Engineer: What is the target?

Analyst: It is a BD-FAE-like domain-containing protein from Pseudomonadota. The site combines a helical surface with neighboring loops, mixing nonpolar patches and charged side chains.

Engineer: The target sequence is MPQDLYRNRDFIPDFDEIIAETAARSREFSRRADIRADVAYGPGPRERMDIMFPPRIAKGAPLHMFIHGGYWRSGSKEDHRLIAAPVLAAGGIAAIVTYDLMPGTRLDAIVAQVRAAARHLVAMAPDLGADATRLTASGHSAGAHLASYLAATSPQENASPDLPALKGLLLVSGIYDLTDIPDSFLKYEAKMTPAEASAWSPLTSRHLDGPRRIIMLGEMDTAPFHVQGQQFASLLKRNTPEGELRIEAGLNHLTIVLALGDPKSPAGLCLSQLVGE

The starting design, a 66-residue minibinder, is MTREELIKAAEETIKEFEKQGLKSDQMYVAKEVLLEKYAKFIKNDTPQSRQMLLYMIKKSKRALKQ

A model of the two together, with the target as the first chain:
């Protein structure tokens, strides 16, 4: 049997160490940051976000929401608070978003939850001192998949979803063709069905005009992430405002998250610049 | 899979795109990325370039069936 290219643990020797470092940087950042934790955006137990504020908020600050990965069946907002650092450095207010997990929650419901988080954040903007017209979003891995549907519709959706205007979208090591997931190492973990995978693949979805889109990859990401990211960037060039493809030297599927959360790295600067536009 | 076998698989897949024609944006994009990965593999045959090309052949075959 061919090696499962979606099983990142098999390609990252220090996998657990990088996960622990990401969490540790998130805890360290949390000690210095002004946080409104566990803001509910829906009735589900994981329909929560942490809102993090820069030390000095200019009137009309931009808003950024980040959606974590974990192949739709794991991950936490607390372990991803580090991503707020480049957002806050740009003067933005950051929402670190989590969501209910597969297999107990189905993929269409999770997409709806992430969309509800965006609507809730926009509704909060006056109370936050933020400018809702300066909303951007990002996501990593499965989170990039979910974030893409803040500006996309599935071909199986009957009605246009209620989506806030989005100024920019940064998709990091994302998954844009889910058709292999049901038969991957995730078969018994996420229990994604072929129908769900077909319905919720960005490469066969309609992408809405509006946001500037940046597709970011780690140089050491495995072939599914590389190929799908390149396909998605090319698809965007043909059908919407030009998608930008960035390949970050020396980074793998996990170290790209550390870089994204570092305001001084090229990836972190990319996030800061998107937020500050 | 040998270098020769991988070249044959890539070339057969490219030929199938040419035979069917490009009927969708998905097919157009799939062929474009396949050609890029094939060219990179021919120029520099590494474990990474092999992985990219093999994966892209698989995705291309799926696109060709749709």
């Amino acid at each position: 049997m061919p090696q499962d290219l979606y099983r990142n643990r098999d390609f990252i020797p220090d996998f657990d160490e990088i996960i622990a470092e990401t969490a540790a940087r998130s805890r360290e950042f949390s000690r210095r940051a002004d946080i409104r934790a566990d803001v509910a955006y829906g009735p589900g137990p994981r329909e929560r976000m942490d809102i993090m504020f820069p030390p000095r908020i200019a009137k009309g600050a931009p808003l950024h929401m980040f959606i974590h990965g974990g192949y739709w069946r794991s991950g936490s907002k607390e372990d991803h608070r580090l991503i707020a650092a480049p957002v806050l450095a740009a003067g933005g207010i950051a929402a670190i978003v989590t969501y209910d997990l597969m297999p107990g929650t189905r993929l269409d419901a999770i997409v709806a939850q992430v969309r509800a988080a965006a609507r809730h954040l926009v509704a909060m903007a006056p109370d936050l001192g933020a400018d809702a017209t300066r909303l951007t979003a990002s996501g990593h891995s499965a989170g990039a998949h979910l974030a893409s549907y803040l500006a996309a519709t599935s071909p199986q959706e009957n009605a246009s979803p209620d989506l806030p205007a989005l100024k920019g979208l940064l998709l990091v090591s994302g998954i844009y063709d889910l058709t292999d997931i049901p038969d991957s190492f995730l078969k018994y973990e996420a229990k994604m069905t072929p129908a769900e995978a077909s319905a919720w693949s960005p490469l066969t979805s309609r992408h809405l005009d509006g946001p500037r889109r940046i597709i970011m990859l780690g140089e050491m990401d495995t072939a599914p992430f590389h190929v799908q990211g390149q396909q998605f960037a090319s698809l965007l060039k043909r059908n919407t405002p030009e998608g930008e493809l960035r390949i970050e030297a020396g980074l793998n599927h996990l170290t790209i998250v550390l870089a994204l959360g570092d305001p001084k790295s090229p990836a972190g600067l990319c996030l800061s610049q998107l937020v500050g536009e | 899979m040998t270098r020769e076998e991988l070249i044959k698989a890539a070339e057969e897949t490219i030929k199938e795109f040419e035979k069917q024609g490009l009927k969708s944006d998905q097919m157009y994009v799939a062929k474009e990325v396949l050609l890029e990965k094939y060219a990179k593999f021919i120029k520099n045959d590494t474990p990474q370039s092999r992985q990219m090309l093999l994966y892209m052949i698989k995705k291309s075959k799926r696109a060709l069936k749709q």

How do they meet?

Analyst: All structures and binding effects here are computed estimates, untested by experiment. The binder's second helix lies along target Gln230, Gln231, Ser234, Leu235 and Arg238. Its third covers target Ala223, Pro224 and Val227 and reaches the acidic Asp177 and Asp180. Each candidate is compared with the template, the best design so far.

Engineer: What happens with aspartate 25 to asparagine, glutamate 32 to lysine and glutamine 51 to methionine together?

Analyst: Predicted affinity falls sharply. In the template, Asp25 forms a salt bridge with target Arg238, Glu32 hydrogen-bonds to Ser234, and Gln51 to the Ala223 backbone. The candidate has no reliable pose, and the mutations cannot be judged separately.

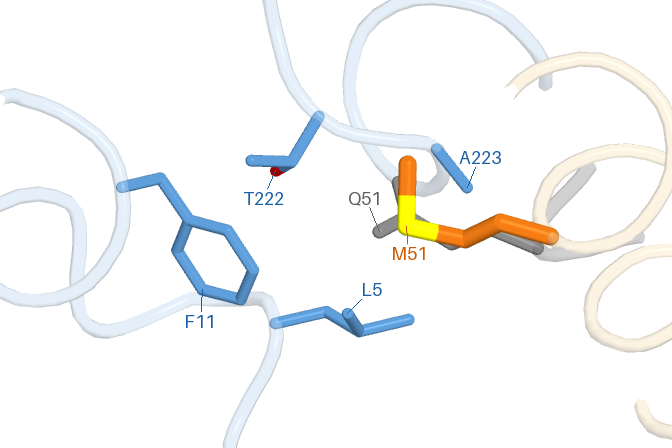
Glutamine 51 to methionine near target Leu5, Phe11, Thr222 and Ala223, with the old side chain gray, the new one orange and target residues blue. Each close-up shows one of several predicted models, with close polar atoms joined by dashes; the description keeps to bonds found in a majority of the models.

Engineer: And glutamine 51 to isoleucine alone?

Analyst: It is predicted to bind much more weakly. Gln51, on the third helix, rests against target Leu5 and Ala223, while isoleucine keeps only Leu5. Its side chain cannot hydrogen-bond, and its branching may fit poorly. Binder Glu32 and Gln48 also lose their hydrogen bonds.

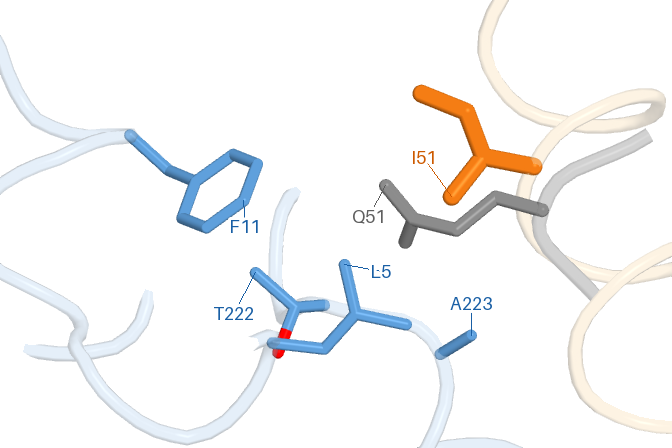
Glutamine 51 to isoleucine beside target Leu5, Phe11, Thr222 and Ala223.

Engineer: What about tyrosine 28 to histidine?

Analyst: The predicted effect is strongly negative. Tyr28, on the second helix, lies against target Arg238, but the smaller histidine makes no lasting contact. Binder Asp25 loses its salt bridge to that arginine too, suggesting that the tyrosine ring helps hold it in place.

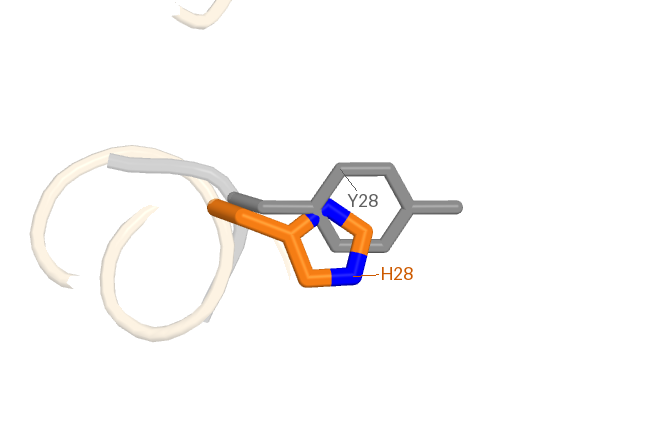
Tyrosine 28 to histidine, with the old binder laid onto the new pose.

Engineer: How does glutamine 51 to valine fare?

Analyst: Far worse in predicted binding, with no dependable pose. Like isoleucine, valine is nonpolar and branches near the backbone, so glutamine's reach and polar tip probably suit the spot by target Ala223 better.

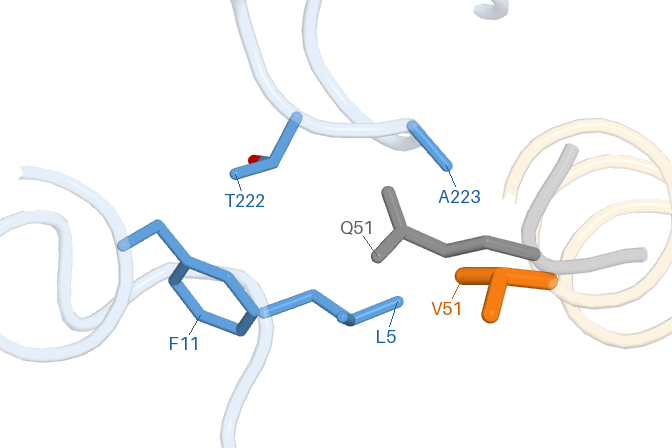
Glutamine 51 to valine near target Leu5, Phe11, Thr222 and Ala223.

Engineer: Suppose we combine alanine 30 to isoleucine, glutamine 48 to glutamate and lysine 59 to proline?

Analyst: Predicted affinity falls steeply, and the pose becomes uncertain. Originally, Ala30 grazes target Gln231, Gln48 hydrogen-bonds to the Glu219 backbone, and Lys59 pairs with Asp177. Proline could disrupt the third helix, and glutamate brings negative charge toward an acidic loop, but neither effect is isolated.

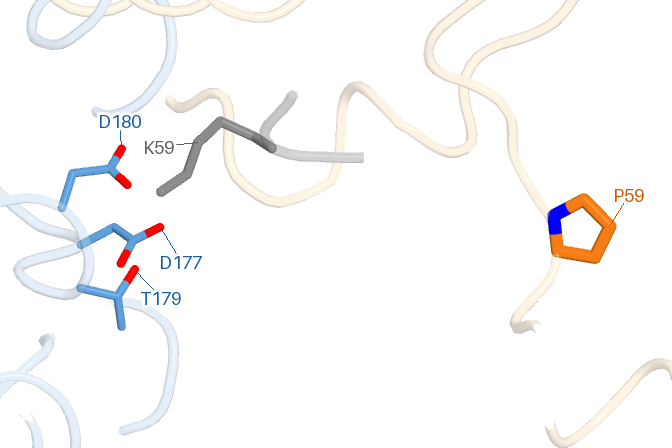
Lysine 59 to proline, laid onto the earlier pose near target Asp177, Thr179 and Asp180.

Engineer: What does glutamate 32 to asparagine do?

Analyst: That candidate is predicted to bind more weakly. Glu32 reaches from the second helix to the hydroxyl of target Ser234. Asparagine, shorter and uncharged, loses that hydrogen bond, perhaps for lack of reach. Binder Met56 also comes away from target Val227 and Gln231.

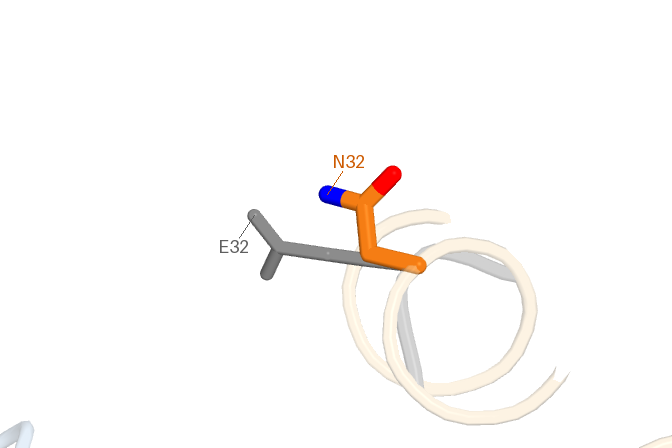
Glutamate 32 to asparagine, with the old binder laid onto the new pose.

Engineer: And tyrosine 38 to lysine?

Analyst: Predicted affinity rises, so this becomes the template. Neither side chain at this second-helix position steadily touches the target, and some interactions elsewhere disappear, including the hydrogen bond from binder Tyr55 to target Tyr6. The contacts do not explain the gain.

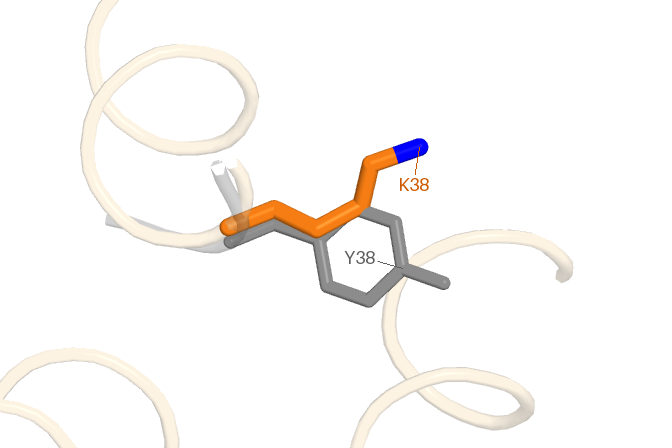
Tyrosine 38 to lysine, with no target residue close enough to draw.

Engineer: How about aspartate 25 to methionine, tyrosine 28 to arginine and alanine 30 to isoleucine?

Analyst: The predicted effect is negative. Met25 packs against target Arg238 where aspartate formed a salt bridge, Arg28 loses tyrosine's contact with it, and Ile30 still only brushes Gln231. Removing a negative charge and adding a positive one near an arginine is a plausible cause, though the mutations come together. New contacts from binder Lys58 and Lys59 do not compensate.

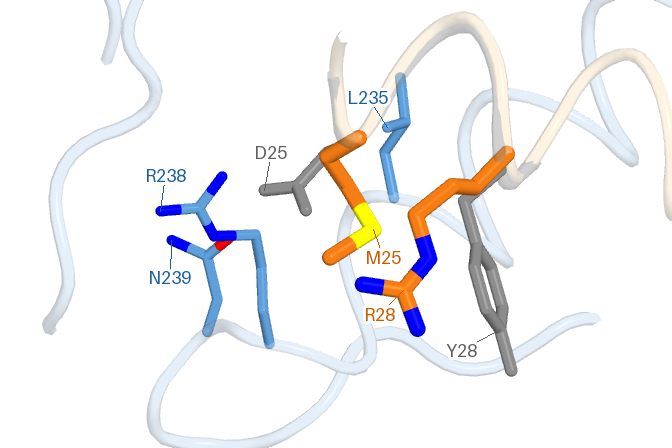
Aspartate 25 to methionine and tyrosine 28 to arginine near target Leu235, Arg238 and Asn239.

Engineer: What comes of glutamate 36 to threonine?

Analyst: It is predicted to bind far worse. Glu36, on the second helix, only skims target Gln230, and threonine makes no steady contact. Yet the pose shifts: third-helix residues gain contacts while binder Gln26, Tyr28 and Val29 lose some. Threonine's poorer fit in helices may contribute, since the small local contact hardly explains so much.

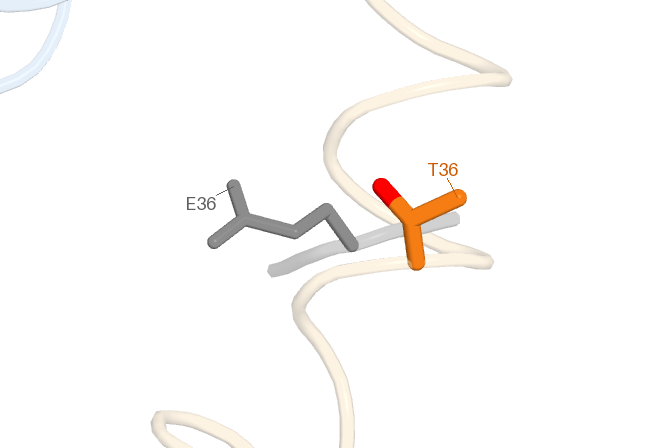
Glutamate 36 to threonine, with the old binder laid onto the new pose.

Engineer: And glutamine 48 to glutamate, with glutamine 51 to arginine and tyrosine 55 to arginine?

Analyst: Predicted affinity falls heavily, leaving no trustworthy pose. In the template, Tyr55 covers target Ala223, Pro224 and Val227 and hydrogen-bonds to Gln228. Charged side chains probably suit that largely nonpolar patch poorly, but both glutamines also have contacts to lose, so no single mutation takes the blame.

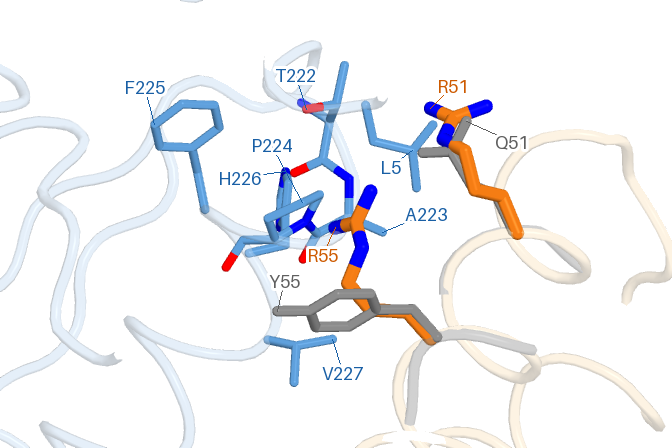
Tyrosine 55 to arginine and glutamine 51 to arginine, laid onto the earlier pose near target Leu5 and Thr222 through Val227.

Engineer: What about methionine 52 to isoleucine?

Analyst: This candidate is predicted to bind more tightly and takes over as the template, keeping Lys38. From the third helix, both side chains pack against target Ala223 and His226, and binder Gln48 now gains a hydrogen bond to the Asp221 backbone. The less flexible isoleucine may seat this part of the helix more snugly.

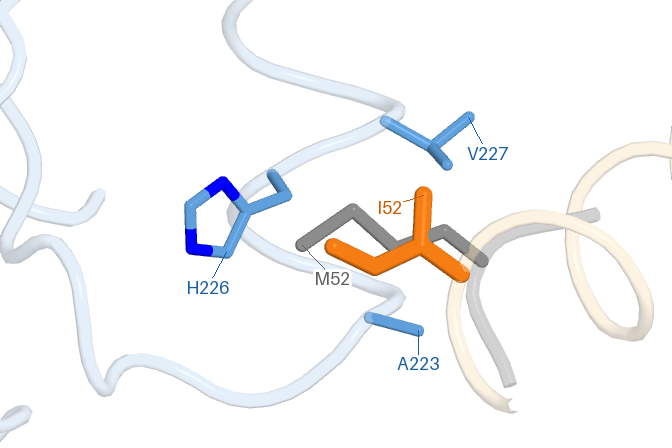
Methionine 52 to isoleucine beside target Ala223, His226 and Val227.

Engineer: How does leucine 54 to alanine compare?

Analyst: Predicted affinity is essentially unchanged, and the template keeps leucine. Neither residue at this third-helix position has a persistent target contact, so the extra bulk appears dispensable for binding.

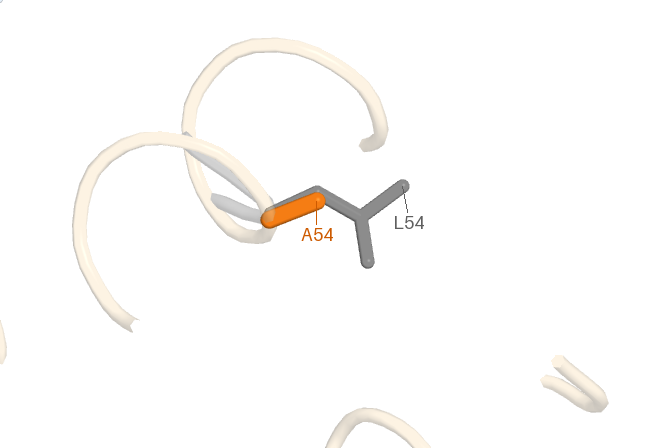
Leucine 54 to alanine, with no target residue close enough to draw.

Engineer: And arginine 62 to lysine?

Analyst: The predicted effect is neutral, so arginine stays. Late in the third helix, Arg62 forms salt bridges with target Asp177 and Asp180 and a hydrogen bond with Thr179. Lysine retains only the Asp180 bridge, suggesting that a positive charge here is enough.

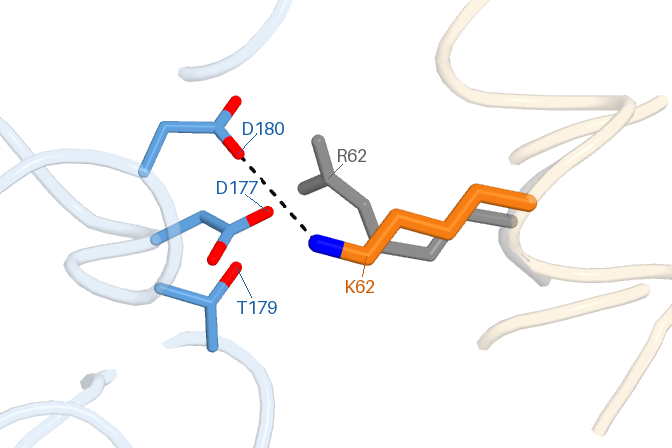
Arginine 62 to lysine near target Asp177, Thr179 and Asp180.

Engineer: What happens with lysine 37 to phenylalanine, methionine 56 to glutamine and lysine 59 to serine?

Analyst: The combination is predicted to bind better and becomes the template. Lys37 scarcely meets target Gln230, whereas Phe37 packs against it and Val227. Gln56 preserves methionine's contact with Val227 and adds a hydrogen bond to Gln231. Ser59 trades the Asp177 salt bridge for a hydrogen bond to Gln231 as well.

Elsewhere, binder Tyr55 exchanges its bond to target Gln228 for bonds to Tyr6 and Asp180, and Gln51 loses its bond to the Ala223 backbone, which therefore seems dispensable here. Covering Val227 while giving Gln231 polar partners may explain the gain, but the credit belongs to the set.

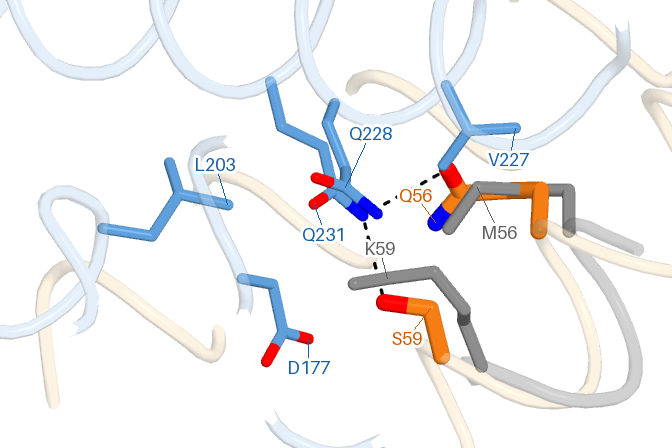
Lysine 59 to serine and methionine 56 to glutamine near target Asp177, Leu203, Val227, Gln228 and Gln231.

Engineer: Which design is best overall?

Analyst: The one carrying Phe37, Lys38, Ile52, Gln56 and Ser59. It has a confidently modeled interface and is predicted to bind far better than the start. Its sequence is MTREELIKAAEETIKEFEKQGLKSDQMYVAKEVLLEFKAKFIKNDTPQSRQILLYQIKSSKRALKQ

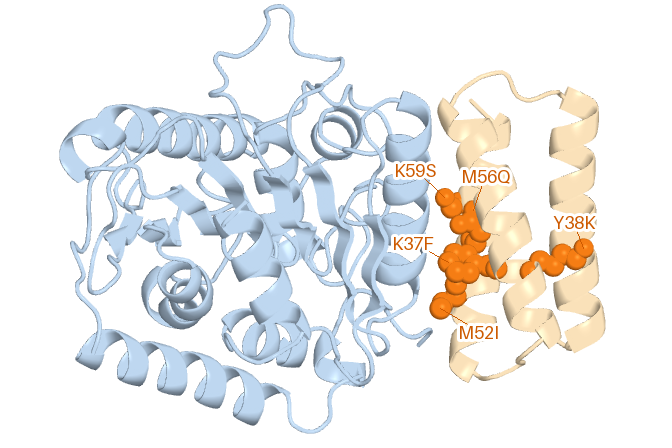
The final complex, with the target pale blue, the binder pale orange and side chains that differ from the start as orange spheres.

Engineer: So what does this target want from a binder?

Analyst: On the second helix, the predictions favor acidic Asp25 and aromatic Tyr28 at target Arg238, with long, acidic Glu32 and Glu36 reaching Ser234 and Gln230. Val29 and Val33 supply packing throughout, though neither is varied. Lysine is preferred to tyrosine at binder position 38, for unclear reasons.

On the third helix, they favor Gln51, nonpolar Ile52 and aromatic Tyr55 around target Ala223, and accept either arginine or lysine at position 62 facing Asp180. As a group, Phe37, Gln56 and Ser59 suit target Val227 and Gln231.

They argue against branched nonpolar residues at binder position 51, histidine at 28, asparagine at 32 and threonine at 36. Less certainly, because these appear only in combinations, they disfavor removing the charge at 25, putting proline at 59 and adding charges at 48, 51 and 55.